Mutations in a minibinder against a phosphodiesterase

An arginine on one strand of the target phosphodiesterase marked the binding site, close to a pair of aromatic side chains and a long loop carrying histidine, isoleucine, proline and aspartate. The binder was a 78-residue miniprotein. All structures and effects described here came from computation, and none from experiment.

Target sequence, possibly a single domain: MELKEKYELHERYKTCIYADSDDAGNITRLECGQHIIPSNDYMHFFRVDRYVTDTIQNYKVVWNGRVAELQAIDLEIEKSVKAIYFAPTKEELEREKAEMEAKIKMLEEQIAAQQVAPIEKE

Starting binder: GEPNFDLDYYFSEDEEYDEDDPDEYLDDISFLIYMVRVVIRRAIRNGGNLDVELLIKLLRQIAKIAIAYARVIAKRAQ

Modelled complex:
């Protein structure tokens, strides 16, 4: 299933990742999911938007001076995935369009109902 | 591998949970239960030297979050 189709279902949620990493920050082992208690011990724990977990290959573990965090390897890939993840779905856009069209029609009818008979010119 | 977490921010006295995201409560409870297990495993490896202070902190925090979660779920059930 393509990422776009996956996210069009409005299944935007956070996942937990328990991971080991090597000295370069590459993830070597992980367990992930919602509300999980992993079967193994891991070095790191992250709670992230689903798109990070779905594209975990594009992330490495870095130390920020206090805690480990996930950092994108390719920032442009992350940017494009985020754009898809947060974009309104086709169905949301169609619904919003229909609602706006209905409101415009109601306003046009209200304006027409308040009009005095027009003065016609030749 | 060996867990290396900064747990101090999990023991914050401020409750900053979003009531519209009850999954956050459950994810943190799950993580803290995992940490209880880690504390116990460390004690077993170290011949029974249990970090009682940390264990009590973890259990208190689990209870605190569970109470907050129960309130959120009860409110949503109305």
């Amino acid at each position: 299933m393509e990422l776009k189709e996956k996210y069009e279902l409005h299944e935007r949620y956070k996942t937990c990742i328990y991971a080991d990493s090597d000295d370069a920050g590459n993830i070597t082992r992980l367990e992930c999911g919602q509300h999980i208690i992993p079967s193994n011990d891991y070095m790191h724990f992250f709670r992230v938007d689903r798109y990070v977990t779905d594209t975990i290959q594009n992330y490495k573990v870095v130390w920020n001076g206090r805690v480990a965090e996930l950092q994108a390897i390719d920032l442009e890939i992350e940017k494009s995935v985020k754009a898809i993840y947060f974009a309104p779905t086709k169905e949301e856009l169609e619904r919003e369009k229909a609602e706006m069209e209905a409101k415009i029609k109601m306003l046009e009818e209200q304006i027409a109902a308040q009009q005095v008979a027009p003065i016609e010119k030749e | 591998g060996e867990p290396n977490f900064d747990l101090d921010y999990y023991f914050s006295e401020d409750e900053e949970y979003d009531e519209d995201d009850p999954d956050e409560y459950l994810d943190d409870i799950s993580f803290l239960i995992y940490m209880v297990r880690v504390v116990i495993r460390r004690a077993i490896r170290n011949g029974g030297n249990l970090d009682v202070e940390l264990l009590i902190k973890l259990l208190r925090q689990i209870a605190k979050i569970a109470i907050a979660y129960a309130r959120v779920i009860a409110k949503r059930a109305q």

The binder met the target through its N-terminal loop and first helix. Each new design was built from and compared with the best one so far, called the working design.

1. With F5→Y + Y34→M + V38→Y in place, predicted binding was far weaker than for the starting design. Binder F5 had rested on target M43, H44 and F45, while V38 only grazed target D41. Binder Y34 had packed against target Y18 and P38 and hydrogen-bonded to the Y42 backbone. Methionine lacks both ring and hydroxyl, a possible cause, but no reliable pose emerged and the mutations were not separated.

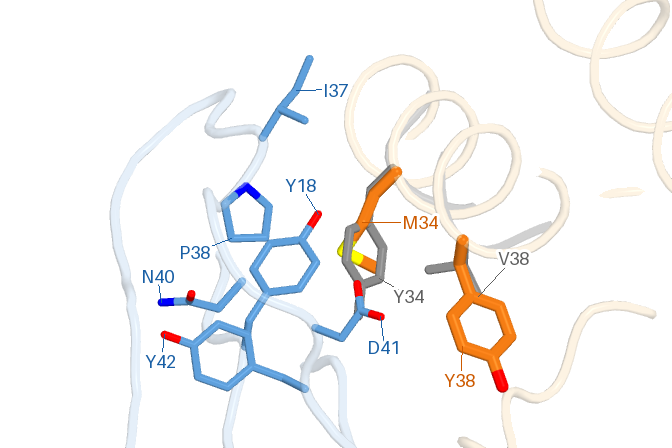
Y34→M and V38→Y laid onto the earlier pose, with old side chains gray, new ones orange and target residues, including Y18, P38, D41 and Y42, blue. Throughout, dashed lines are the polar contacts of just the one model drawn; the text follows the consensus of the predictions, so the two can differ.

2. Modeled alone, F31→M appeared to impair binding severely. The ring of F31, midway along the first helix, had lain against target strand residues Y18 and F45. Flexible methionine may have fitted this aromatic patch less well in this background, and the binder could not be placed with confidence.

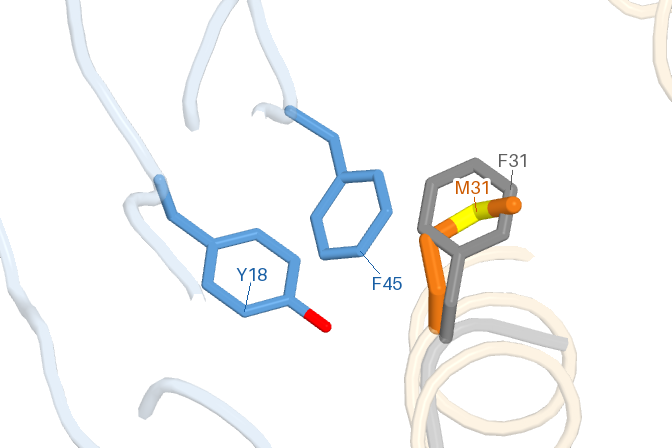
F31→M beside target Y18 and F45.

3. For predicted binding, N4→Y + D23→E + F31→Q was highly detrimental. Binder N4 had brushed target M43, and D23 had hydrogen-bonded to target Q34 and H35. No dependable pose remained. A polar glutamine facing the aromatic patch was a reasonable suspect, though not an isolated one.

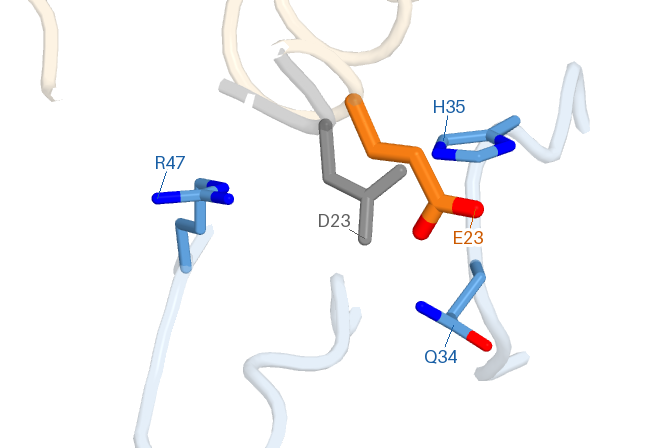
D23→E laid onto the earlier pose, near target Q34, H35 and R47.

4. Under P3→Y + D21→Y + S30→A, computed binding was worse. Binder position 3 left target D41, and position 21 exchanged a salt bridge with target R47 for a glancing contact with R12. Binder A30 still touched target H35 but had no hydroxyl to bond to its backbone. Binder G1 also lost its backbone hydrogen bonds, and a new bridge from binder E24 to target R47 apparently did not compensate.

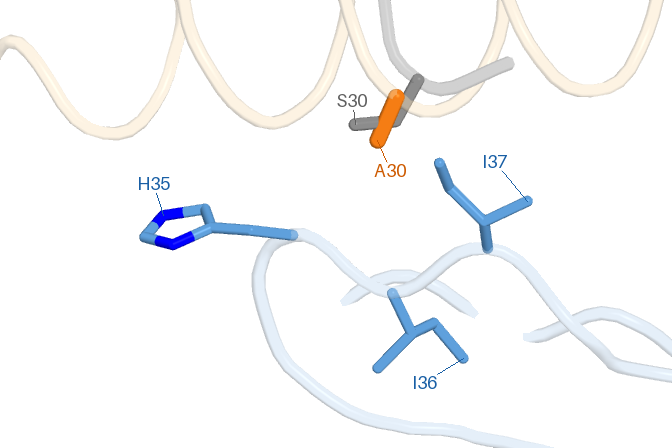
S30→A beside target H35, I36 and I37.

5. Variant D27→H was predicted to lower affinity sharply. From the first helix, D27 had formed a salt bridge with target R47, packed against C16 and R47, and hydrogen-bonded to the H35 backbone. Histidine is bulkier and lacks the negative charge, which probably explained why no credible complex was found.

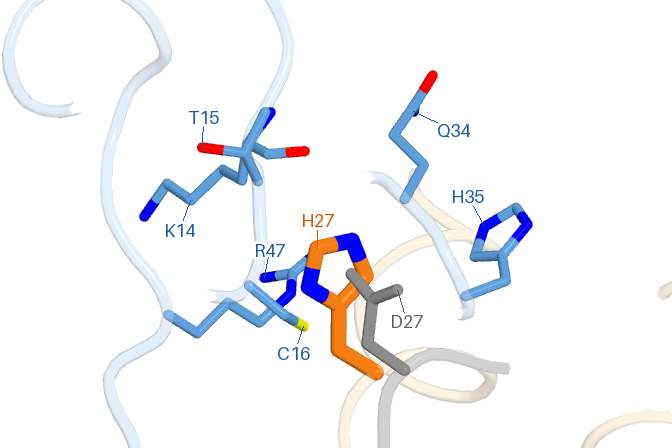
D27→H laid onto the earlier pose, near target C16, H35 and R47.

6. With D6→E in place, the modeled binder plausibly bound worse. In the binder's loop, D6 had formed a salt bridge with target R66, whereas E6 held no lasting contact. The charge was unchanged, so side-chain length seemed to matter.

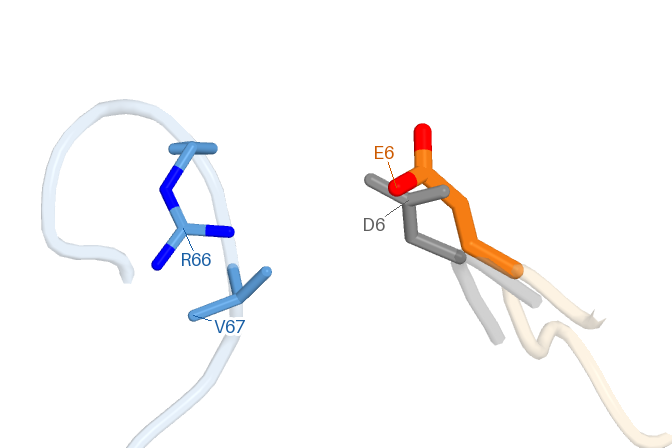
D6→E near target R66 and V67.

7. With E24→Q + F31→H + R41→F, expected binding was much weaker than for the working design, and the pose was uncertain. Binder E24 had leaned on target R47, F31 had covered the aromatic patch, and R41 had paired with target D41. Either a more polar ring at 31 or the lost charge pair could have contributed.

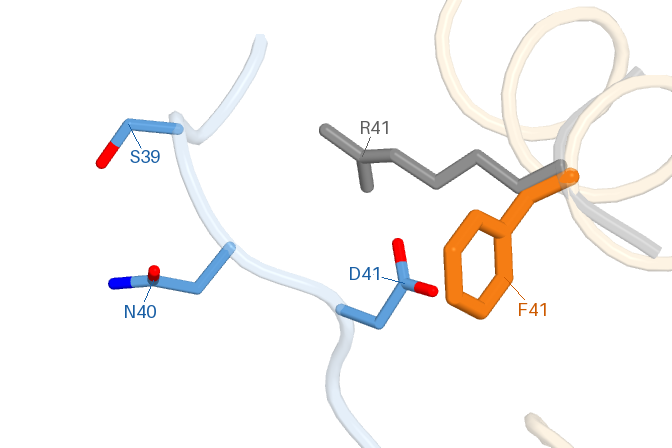
R41→F laid onto the earlier pose, near target S39, N40 and D41.

8. The mutation modeled here, Y34→D, appeared to impair binding greatly, leaving no trustworthy pose. A short, charged aspartate presumably could neither cover target Y18 and P38 nor reach the Y42 backbone as the tyrosine had.

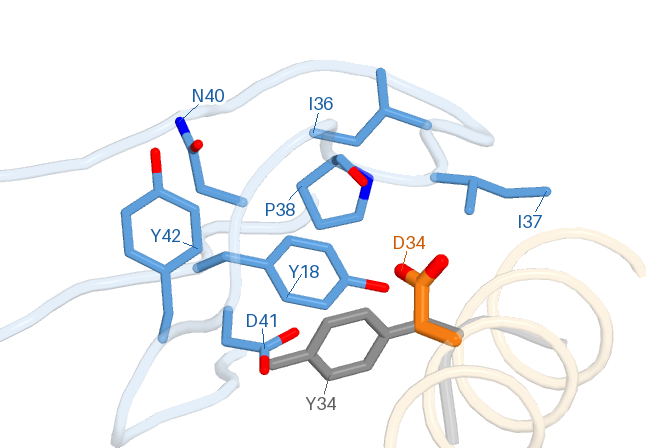
Y34→D laid onto the earlier pose, near target Y18, P38 and Y42.

9. As far as predicted binding went, E2→Y was beneficial. Binder E2 had only skimmed target Y42 and M43, and Y2 made no persistent contact. Nearby, binder N4 gained a hydrogen bond to the target M43 backbone, while G1 lost its bonds to target D20 and D41, and P3 lost its packing. Any benefit therefore seemed indirect. This became the working design.

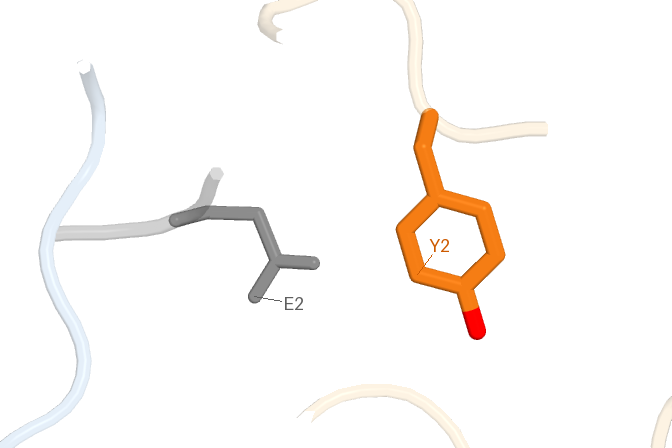
E2→Y with the old binder laid onto the new pose and no target residue close enough to draw.

10. Under F31→M, now alongside Y2, computed binding was far worse. As in design 2, removing the ring that lay on target Y18 and F45 left the binder without a reliable placement.

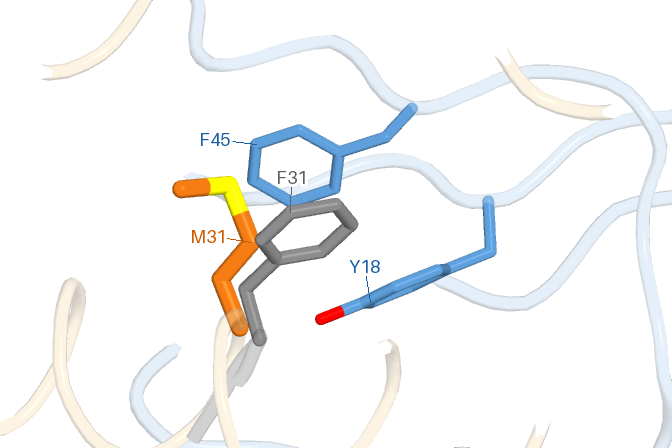
F31→M with target Y18 and F45.

11. Variant N4→D + D6→N + S30→V was predicted to be strongly affinity-lowering, and its pose was unresolved. It altered the binder residue bonded to the target M43 backbone, neutralized the partner of target R66, and removed the hydroxyl bonded to the target H35 backbone. Their separate costs were unknown.

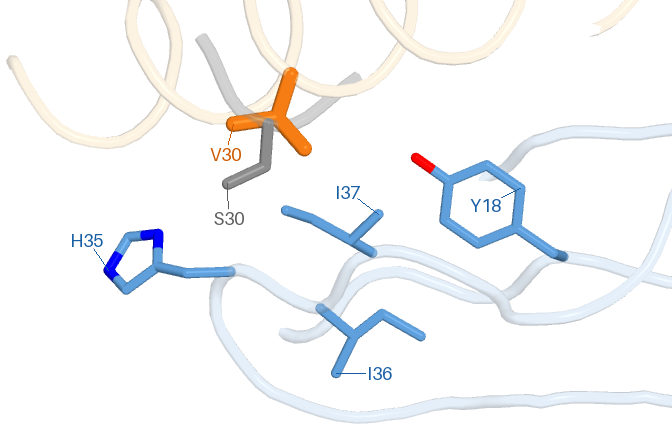
S30→V near target Y18, H35, I36 and I37.

12. With Y2→E + F31→M + R37→L in place, the modeled binder plausibly bound better, and it became the working design. The restored E2 grazed target Y42 and M43, and M31 packed against target F45. Binder R37 had bonded to the target P38 backbone and touched S39, whereas L37 just reached target I37. Binder Y9 and V38 gained packing on target V67 and D41 respectively, as N4 and F5 lost contacts. This sequence differed from design 2 only by R37→L, so leucine apparently made M31 acceptable, though the contacts did not show how.

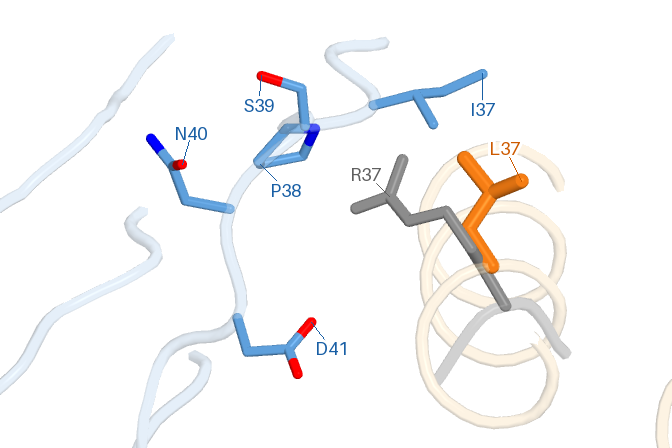
R37→L beside target I37, P38 and S39.

13. With P3→Y in place, predicted binding was weaker than for the working design. The proline had lightly touched target Y42 and M43, but tyrosine found no stable partner. Binder N4 and F5 gained packing along target M43 to F45, while Y9 left target V67. Proline's rigidity may have helped arrange the loop.

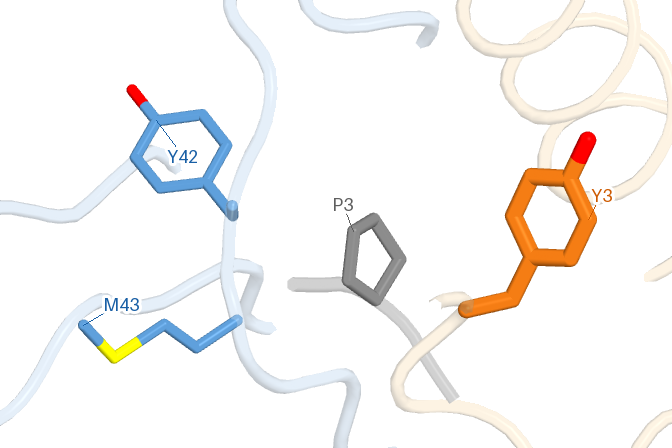
P3→Y near target Y42 and M43.

14. When modeled, N4→Y + D27→Y + R41→I appeared to impair binding severely and gave no convincing pose. Binder N4 had made only faint contacts, but D27 had paired with target R47, and R41 with target D41 and the S39 backbone. Losing these charged residues was the likely cause, consistent with design 5.

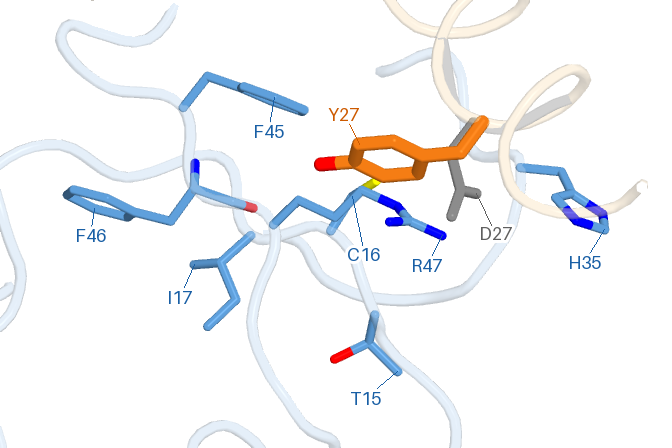
D27→Y laid onto the earlier pose, near target C16, H35, F45 and R47.

15. For computed binding, D6→W was very detrimental. The salt bridge to target R66 gave way to tryptophan packing against target H44 and F45, the pose shifted, and binder Y9 lost target V67. As with glutamate, a larger residue seemed a poor substitute for the short aspartate.

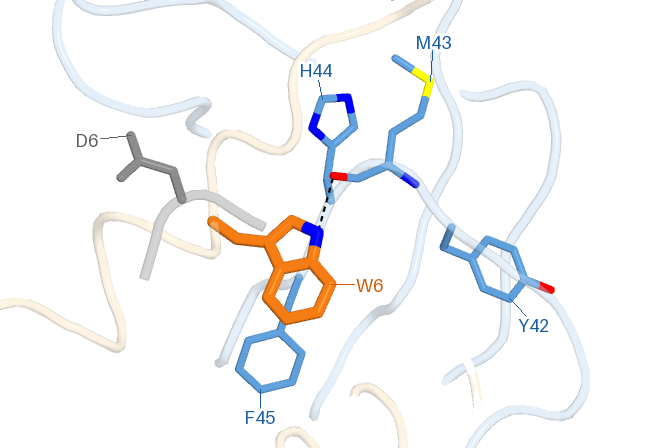
D6→W with the old binder laid onto the new pose, near target Y42, M43, H44 and F45.

16. Under N4→Y + D23→E + M31→F, expected binding was worse. Binder Y4 packed against target M43, H44 and W63 and made a backbone bond with M43. Binder E23 kept a hydrogen bond to target H35, lost that to Q34, and lay against Y13 and H35. The restored F31 reached target Y18 as well as F45. These mostly richer contacts did not explain the decline, although binder Y9 and V38 lost their packing.

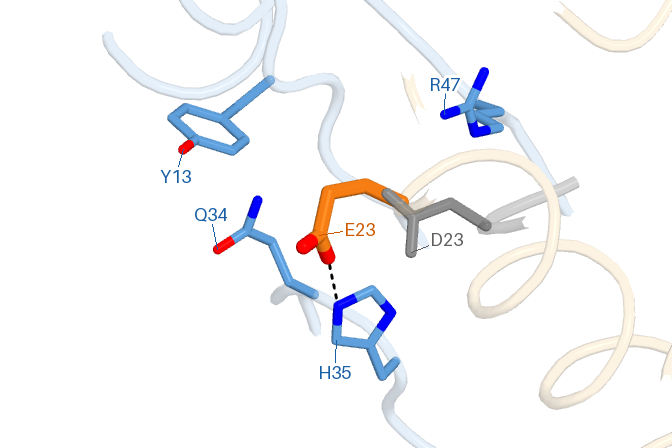
D23→E near target Y13, Q34, H35 and R47.

17. Variant L26→I + D28→N + K75→I was predicted to enhance affinity and was kept. Binder I26 stayed against target H35, N28 came into slight contact with target F45, and position 75, on the second helix, remained out of contact. Target H35 gained a hydrogen bond from binder D27 and packing from D23, but lost its bonds to D23 and S30, along with S30's packing. Removing a charge beside the aromatic patch may have helped, but no mutation was tested alone.

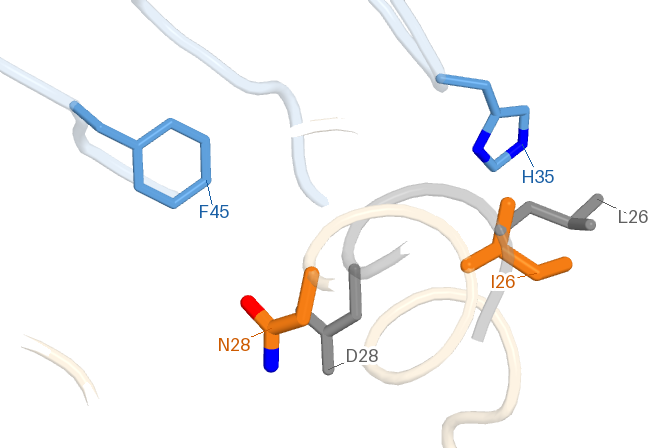
L26→I and D28→N near target H35 and F45.

The best design overall was design 17: GEPNFDLDYYFSEDEEYDEDDPDEYIDNISMLIYMVLVVIRRAIRNGGNLDVELLIKLLRQIAKIAIAYARVIAIRAQ

It carried L26→I + D28→N + F31→M + R37→L + K75→I, had a confidently modeled interface, and was predicted to bind far better than the start.

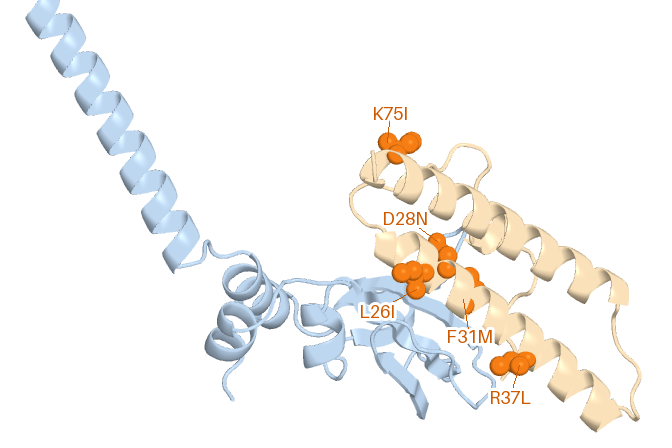
The final complex, with the target pale blue, the binder pale orange and side chains that differ from the start as orange spheres.

The predictions favored a helix with a short acid at binder position 27, engaging target R47 and H35, and a tyrosine at 34, covering target Y18 and P38 and bonding to the Y42 backbone. Position 31 called for a hydrophobic side chain against target Y18 and F45, either phenylalanine or, when accompanied by L37, methionine. Less directly tested support came from binder D21 and E24 around target R47, binder R41 and R45 paired with target D41, and binder I26 and I33 on target H35 and I37.

In the binder's loop, the predictions favored proline at 3 and aspartate at 6, although neither appeared among the final contacts. Binder Y9 ended against target W63 and V67, and its loss of V67 accompanied several declines. The changes to avoid were bulky replacements for D27, polar residues at 31, loss of the ring at 34 and larger side chains at 3 or 6. Additional contacts alone did not ensure better predicted binding.